# Interface changes in an antibody Fv against a bacterial monooxygenase

Target, a bacterial monooxygenase: MTTVLLQIDFPSQGPWKEEMSQAYAGLARQIADEPGLLWKIWTEDEAQGIAGGVYLFTDRTHAQDYLTRHEARLAGFGVTDIRARILDVNFPLSAQTQAPVR

Starting Fv, numbered sequentially along each chain: VH: EVQLVQSGAEVKKPGESLKISCKGSGYIFTVYLIGWVRQMPGKGLEWMGIIILYNGDTRYSPSFQGQVTISADKSITTAYLQWSSLKASDTAMYYCARIAYLDPEEFLHWGQGTLVTVSS VL: DIVMTQTPLSSPVTLGQPASISCRSSQSLNDKIIALLLYWLQQRPGQPPRLLIYELSNRASGVPDRFSGSGAGTDFTLKISRVEAEDVGVYYCMQLFNLRFTFGGGTKVEIK

This is the structural model for those sequences.
């Protein structure tokens, strides 16, 4: 089992903070049921206009399948500057720094 | 529940102006897009354009660029489609649609339609 | 803009028999991401449209499992495994890319 980390960032004009939490609650429930997802940290930076997330997946196939669908959704809405990376996790180092890699 | 309620049917003459409305309820209005769709009598669906509610930007289909104006008033959760000078060929059913990538299963919700009749 | 061409224009079908509706895009959708931006709508007589299939192959809420979507590249298909009386209406494919929406011309399904 080779858990992987998915990083996604993209330009966004909002919503932010509490409004983001309310607007995205439905999507968050769907993502919680995403095959192979262990967890997601939702990220935002209003000052720079960046939204995104960091995801831990059980394997690269699930991470890639999700990324493909999410990129399509974003492309439909005209987002063109998506940064996305699927990275291996260095478990020994991450464990030493108390990362929730499981 | 998500609802889009459109203004009532209109009977107009060529050259008159018209503004029809689409009022949304049951959701956070500003985090979605509203699109407008024309269906001429006996014909298919045509996208006219959209408004991105959270920043006010509009995108028009090339066939409709310069022919109509799409706008919104966030304070009353209402989107608008407006003509400055109607033509007989504007006779059609007009639908608004809410567009959401935030909930893919609920990607589109539709208003009931507004029939616009333009006759000499 | 992308042109979406639907065939057939009309599909008369005996109750309980299958129907198959094709949709073809004018631009290459070889990018796997772009192919996933394909949707199917149903418009029953006298009603507004409703979403049937989102993102190529997923049924929208409340859509019976007799409806299925598939496709790749420029060619997409909506199938109704067993047509029922309530399935009468016009079916549209729709594509979304870069805030550009386009409809196919529609396919009328009717009972013969």
């Amino acid at each position: 089992m080779t858990t992987v980390l998915l990083q996604i960032d993209f330009p966004s004009q909002g919503p932010w903070k509490e409004e983001m939490s309310q607007a995205y609650a439905g999507l968050a429930r769907q993502i919680a049921d995403e095959p192979g997802l262990l967890w997601k940290i939702w990220t935002e930076d209003e000052a720079q206009g960046i939204a995104g997330g960091v995801y831990l997946f059980t394997d690269r196939t699930h991470a890639q399948d999700y990324l493909t669908r999410h990129e399509a959704r974003l492309a439909g809405f005209g987002v063109t500057d998506i940064r996305a990376r699927i990275l291996d996790v260095n478990f020994p180092l991450s464990a030493q720094t108390q990362a929730p890699v499981r | 529940e998500v609802q889009l309620v459109q203004s009532g049917a209109e009977v107009k003459k060529p050259g008159e102006s018209l503004k029809i409305s689409c009022k949304g309820s049951g959701y956070i209005f500003t985090v979605y897009l509203i699109g407008w769709v024309r269906q001429m009598p006996g014909k298919g669906l045509e996208w006219m354009g959209i408004i991105i509610l959270y920043n006010g930007d509009t995108r028009y289909s090339p066939s409709f660029q310069g022919q109509v104006t799409i706008s919104a008033d966030k304070s009353i959760t209402t989107a608008y489609l407006q003509w400055s000078s109607l033509k007989a060929s504007d006779t059609a059913m007009y639908y608004c649609a809410r567009i959401a990538y935030l909930d893919p299963e609920e990607f589109l919700h539709w208003g009931q339609g507004t029939l616009v009749t333009v006759s000499s | 803009d992308i042109v979406m061409t639907q065939t057939p224009l009309s599909s008369p079908v005996t109750l309980g028999q299958p129907a198959s509706i094709s949709c073809r895009s004018s631009q290459s959708l070889n990018d796997k991401i772009i192919a996933l931006l394909l949707y199917w709508l149903q418009q029953r007589p006298g009603q507004p449209p409703r979403l049937l299939i989102y993102e190529l192959s997923n049924r929208a809420s409340g859509v019976p499992d007799r409806f299925s979507g598939s496709g790749a590249g420029t060619d997409f298909t909506l199938k109704i495994s067993r047509v029922e009386a309530e399935d009468v209406g016009v079916y549209y494919c729709m594509q979304l890319f870069n805030l550009r929406f386009t409809f196919g011309g529609g396919t009328k399904v009717e009972i013969k």

All structures and binding outcomes described here were computed, and none was measured.

## Heavy-chain Tyr54Phe and light-chain Leu96Phe

The first mutant changed heavy-chain Tyr54 in CDR-H2, which lay against target Gln13, and light-chain Leu96 in CDR-L3, which touched target Gly76, both to phenylalanine. Predicted affinity increased, and both changes were kept. Phe54 retained the Gln13 contact, while Phe96 reached target Phe77 as well as Gly76. The added aromatic contact was a plausible cause, although this mutant did not separate the changes.

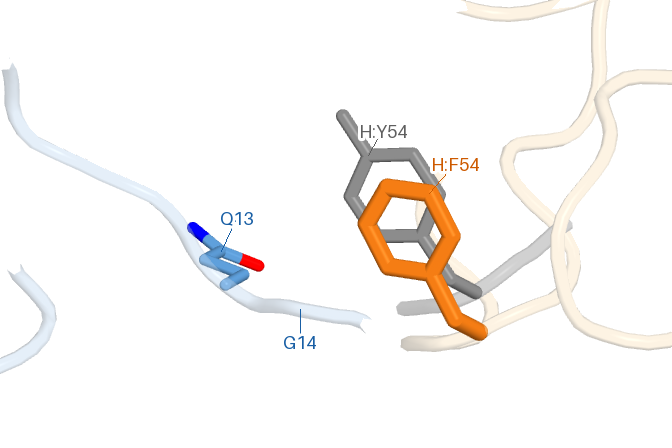
Heavy-chain Tyr54Phe, with the old side chain in gray, the new one in orange, and target Gln13 and Gly14 in blue. Dashes in these pictures mark polar contacts in a single prediction; the description keeps to bonds found in a majority of the models.

## Heavy-chain Tyr101Phe

Heavy-chain Tyr101 in CDR-H3, which rested against target Tyr24 and Phe77, became phenylalanine. Computed binding was essentially unchanged, and tyrosine was retained. The new ring met the same residues, suggesting that the hydroxyl contributed little in this aromatic patch.

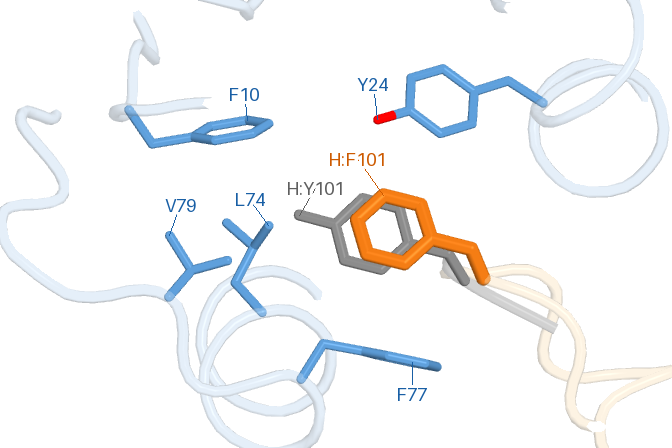
Heavy-chain Tyr101Phe among target Phe10, Tyr24, Leu74 and Phe77.

## Light-chain Leu37Ile and Asn98Val

Light-chain Leu37 in CDR-L1, touching target Ala72, became isoleucine, and Asn98 in CDR-L3, hydrogen-bonded backbone to backbone with target Ala75 and Gly76, became valine. The calculation disfavored the pair, which was dropped. Val98 preserved the hydrogen bonds, but Ile37 only grazed Ala72. Looser packing or poor accommodation of either β-branched residue may have been responsible.

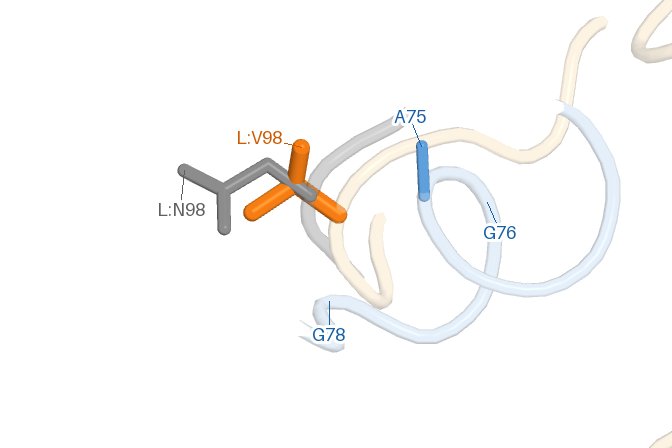
Light-chain Asn98Val beside target Ala75, Gly76 and Gly78.

## Heavy-chain Asn55His and light-chain Leu99Thr

Histidine replaced heavy-chain Asn55, which hydrogen-bonded to target Gln13, and threonine replaced light-chain Leu99, which touched target Phe77 and bonded to the Gly76 backbone. Predicted affinity held level, and neither change was adopted. Thr99 kept these interactions. His55 lay against Gln13 without a hydrogen bond, and heavy-chain Phe54 lost its contact there, so the exact arrangement around Gln13 appeared unimportant.

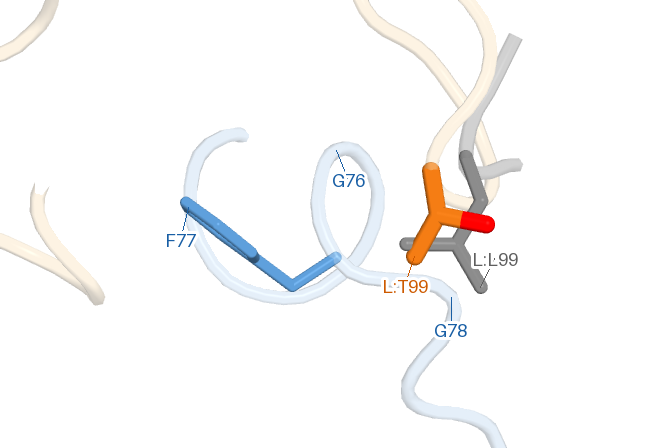
Light-chain Leu99Thr beside target Gly76, Phe77 and Gly78.

## Heavy-chain Val31Ile and light-chain Asn98Asp

Heavy-chain Val31 in CDR-H1, contacting target Glu19 and Ala23, became isoleucine, while light-chain Asn98, bonded to target Ala75 and Gly76, became aspartate. The mutant was comparable by the score to the best design so far and was set aside. Ile31 additionally reached target Pro15 and Gln22, without evident benefit. Asp98 kept the hydrogen bonds, which involved only backbone atoms.

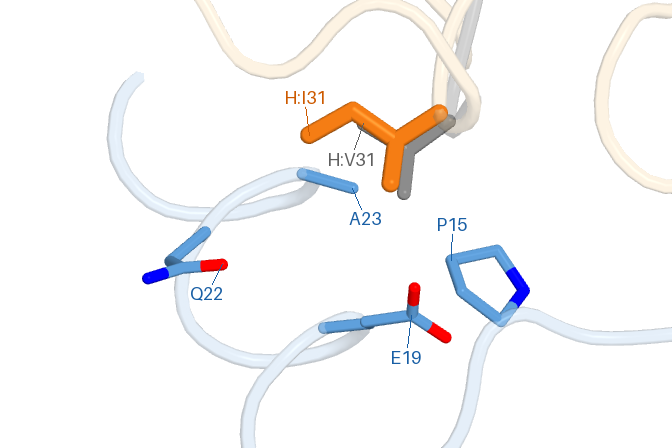
Heavy-chain Val31Ile with target Pro15, Glu19, Gln22 and Ala23.

## Heavy-chain Phe54Val and light-chain Phe96Asn

Valine replaced heavy-chain Phe54, against target Gln13, and asparagine replaced light-chain Phe96, against target Gly76 and Phe77. Predicted affinity fell, so both phenylalanines stayed. Val54 still touched Gln13, but Asn96 left Phe77 and scarcely reached Gly76. CDR-H3 gained a hydrogen bond to Gly76 but lost contacts with target Tyr24, Leu74 and Phe77. A small polar residue probably suited this nonpolar patch poorly, though Val54 may also have contributed.

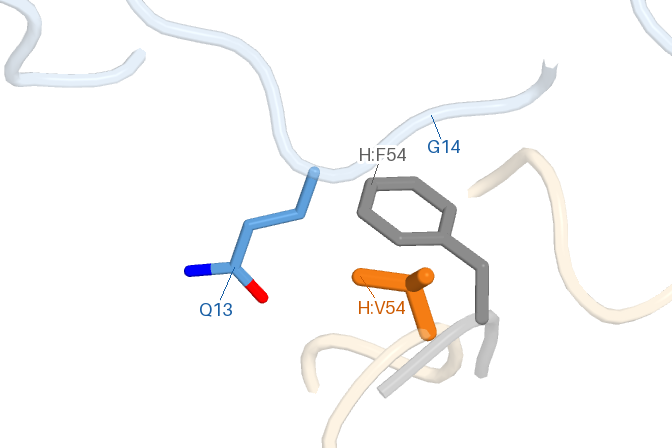
Heavy-chain Phe54Val beside target Gln13 and Gly14.

## Heavy-chain Leu102Gly

Heavy-chain Leu102 in CDR-H3, whose side chain lay among target Tyr24, Arg73 and Leu74, became glycine. Predicted affinity rose sharply, and this mutant became the best design so far. Gly102 gave up those contacts and formed a backbone hydrogen bond with the backbone of target Leu27. Lacking a side chain and able to adopt unusual backbone angles, glycine probably let the loop settle closer to the target helix.

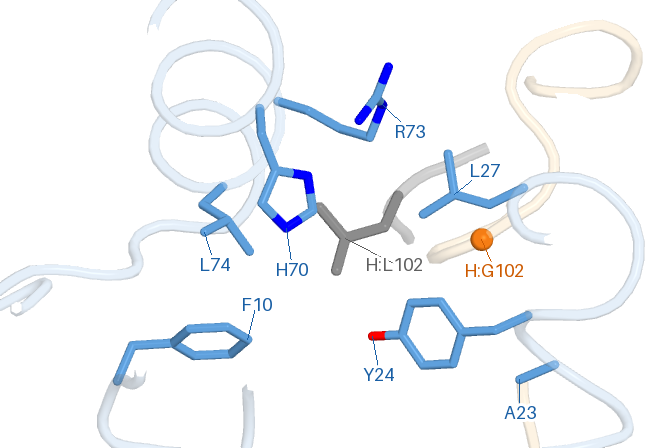
Heavy-chain Leu102Gly among target Tyr24, Leu27, Arg73 and Leu74.

## Heavy-chain Phe54Gly and Phe107Arg

Heavy-chain Phe54, now touching target Gln13 and Gly14, became glycine, and Phe107 in CDR-H3, touching target Phe77, became arginine. Computed binding went down, and the pair was discarded. Gly54 made no consistent contact, and heavy-chain Val31 lost target Glu19 and Ala23. Arg107 still met Phe77 but placed a positive charge near target Arg73. Lost packing, charge repulsion or both could have explained the decline.

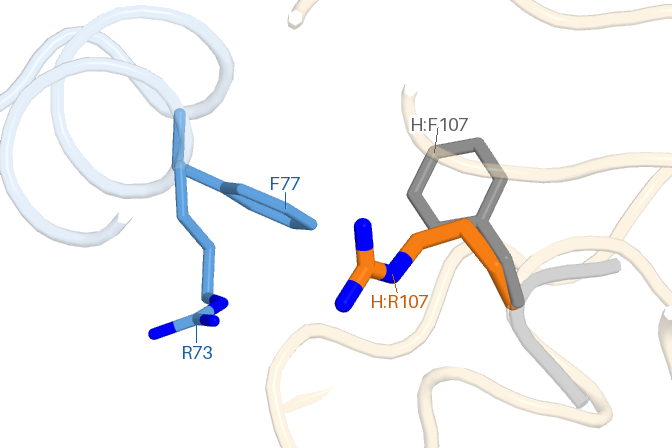
Heavy-chain Phe107Arg with target Arg73 and Phe77.

## Light-chain Glu55Ser

Light-chain Glu55 in CDR-L2, which formed a salt bridge with target Arg73, became serine. The calculation showed no clear preference, and glutamate remained. Ser55 had no stable target contact, while heavy-chain Tyr101 gained a backbone hydrogen bond to Arg73. That bond may have compensated, or the salt bridge may have barely repaid the cost of desolvating its charges.

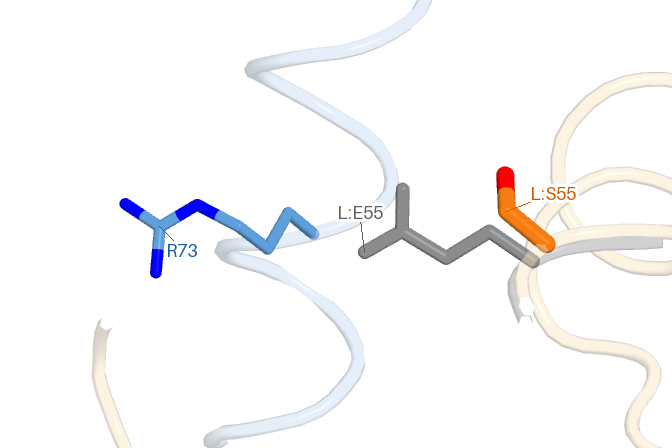
Light-chain Glu55Ser with target Arg73.

## Light-chain Phe96Leu

Light-chain Phe96, lying over target Gly76 and Phe77, was returned to leucine. Predicted affinity decreased, and phenylalanine was kept. Leucine touched the same residues, so the contacts alone did not explain the loss, but a flat ring may have covered them more closely. This single change supported a role for Phe96 in the first mutant's gain.

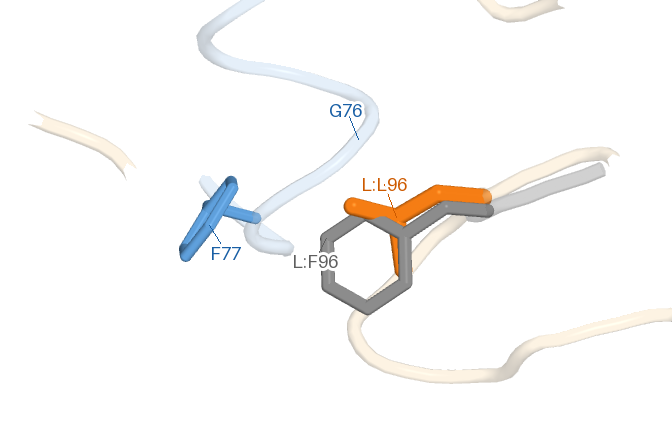
Light-chain Phe96Leu beside target Gly76 and Phe77.

## Heavy-chain Pro104Ala

Alanine replaced heavy-chain Pro104 in CDR-H3, which nestled against target Leu27, Gln30 and Arg73. The mutant was far inferior by the score and was not carried forward. Ala104 only brushed Arg73, the hydrogen bond from heavy-chain Gly102 to Leu27 disappeared, and heavy-chain Asp103 lost target Gly26. Proline's rigid ring probably both filled space against the target and held the loop in position for that bond.

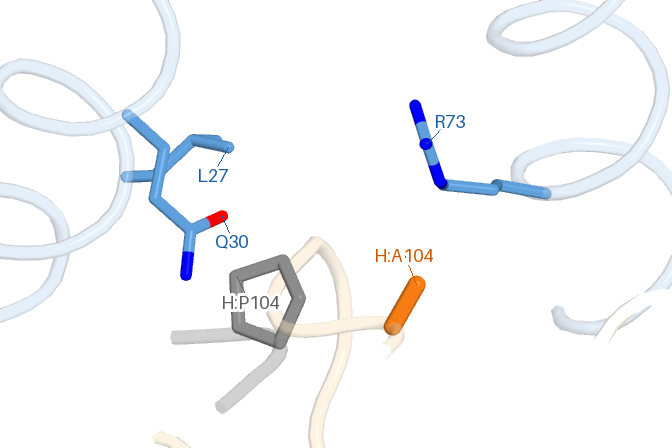
Heavy-chain Pro104Ala among target Leu27, Gln30 and Arg73.

## Heavy-chain Leu33Tyr and Tyr101Pro

Heavy-chain Leu33 in CDR-H1, which hardly reached target Phe77, became tyrosine, and Tyr101, against target Tyr24 and Phe77, became proline. Computed binding went up, and both changes entered the best design so far. Tyr33 made fuller contact with Phe77, and Pro101 kept its predecessor's partners, although light-chain Leu36 lost target Thr68. Better enclosure of Phe77 or a stiffer CDR-H3 could have helped, but neither change was tested alone.

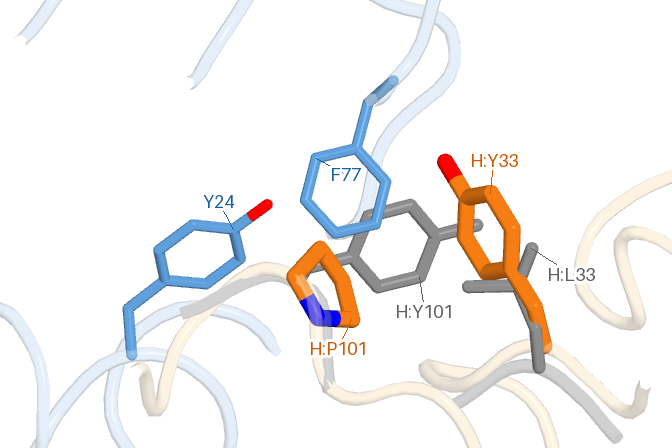
Heavy-chain Leu33Tyr and Tyr101Pro with target Tyr24 and Phe77.

## Light-chain Phe96Leu and Leu99Asp

Light-chain Phe96 and Leu99, both in contact with target Gly76 and Phe77, became leucine and aspartate, respectively. The pair was disfavored by the calculation and dropped. Both positions kept their contacts, but heavy-chain Ile99 lost target Phe77 and heavy-chain Pro101 lost target Tyr24. A carboxylate beside Phe77 may have been costly, although Phe96Leu alone had already lowered predicted affinity.

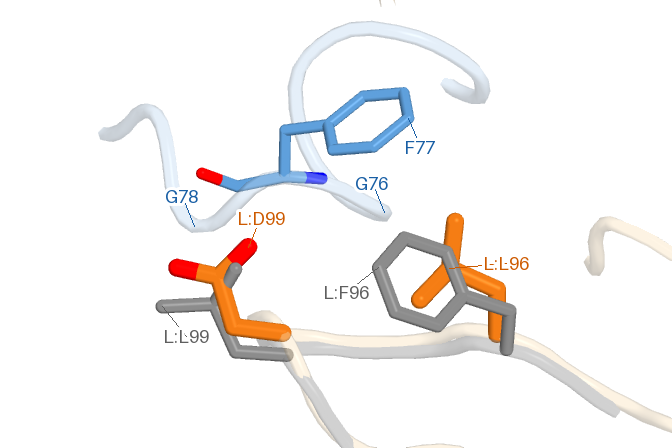
Light-chain Phe96Leu and Leu99Asp beside target Gly76, Phe77 and Gly78.

## Light-chain Phe97Thr and Asn98Phe

Light-chain Phe97, resting on target Ala75, became threonine, and Asn98, bonded to the target backbone at Ala75 and Gly76, became phenylalanine. Predicted affinity fell, and neither change was retained. Phe98 preserved the backbone bonds, but Thr97 only skimmed Ala75 and Gly76, and light-chain framework residue Tyr54 lost a hydrogen bond to target Gln30. Reduced cover of Ala75 was a plausible cause, though the bulk of Phe98 could not be excluded.

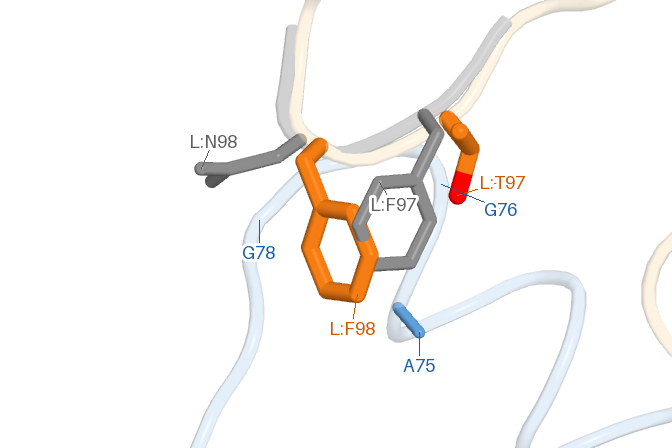
Light-chain Phe97Thr and Asn98Phe beside target Ala75, Gly76 and Gly78.

## Light-chain Leu36Tyr

Light-chain Leu36 in CDR-L1, which contacted target Arg69 and Ala72, became tyrosine. Predicted affinity stayed about the same, and leucine was kept. Tyr36 also reached target Thr68, suggesting that this helical face had room for a larger residue but offered little in return.

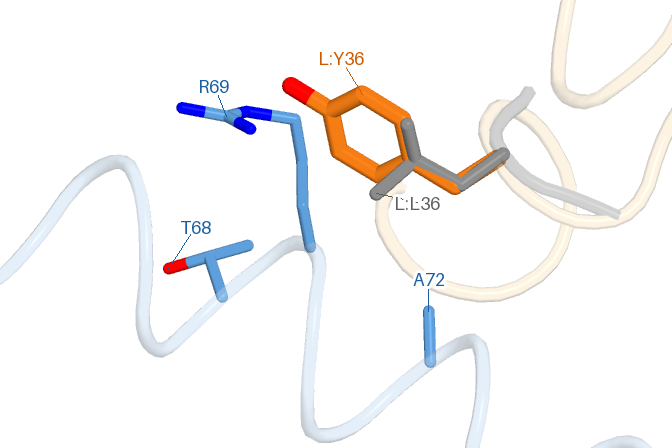
Light-chain Leu36Tyr with target Thr68, Arg69 and Ala72.

## The final design and the target's preferences

The best design overall carried heavy-chain Leu33Tyr, Tyr54Phe, Tyr101Pro and Leu102Gly, together with light-chain Leu96Phe. It was far superior to the starting Fv by the score, and its interface was predicted with confidence.

Final sequence: VH: EVQLVQSGAEVKKPGESLKISCKGSGYIFTVYYIGWVRQMPGKGLEWMGIIILFNGDTRYSPSFQGQVTISADKSITTAYLQWSSLKASDTAMYYCARIAPGDPEEFLHWGQGTLVTVSS VL: DIVMTQTPLSSPVTLGQPASISCRSSQSLNDKIIALLLYWLQQRPGQPPRLLIYELSNRASGVPDRFSGSGAGTDFTLKISRVEAEDVGVYYCMQFFNLRFTFGGGTKVEIK

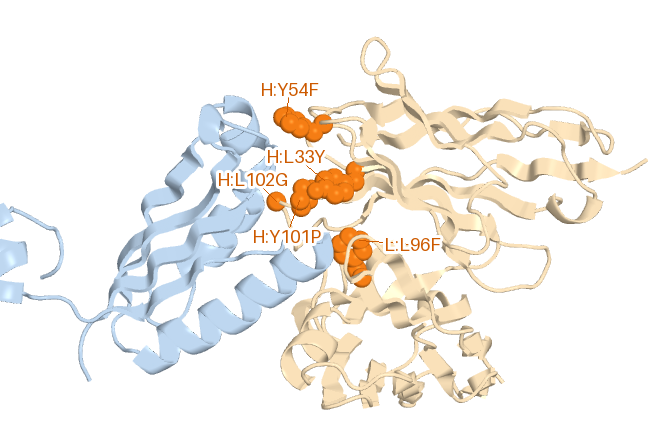
The final complex, with the target in pale blue, the Fv in pale orange, and side chains that differ from the start as orange spheres.

The predictions most strongly favored a CDR-H3 fitted closely to the target helix at Leu27, with glycine at heavy-chain position 102 for a backbone hydrogen bond and proline at 104 for packing. They also favored nonpolar and aromatic cover of target Ala75, Gly76 and Phe77. Here the evidence was clearest for light-chain Phe96, whereas support for heavy-chain Tyr33, Pro101 and Phe107 and light-chain Phe97 came from paired changes.

Light-chain positions 98 and 99 kept their backbone hydrogen bonds with every side chain tried. The salt bridge to target Arg73 appeared dispensable, and extra bulk at heavy-chain 31 or light-chain 36 brought no evident gain. The predictions argued against leucine at heavy-chain 102, alanine at heavy-chain 104 and loss of the ring at light-chain 96. Less certainly, they disfavored positive charge near target Arg73 and negative charge beside target Phe77.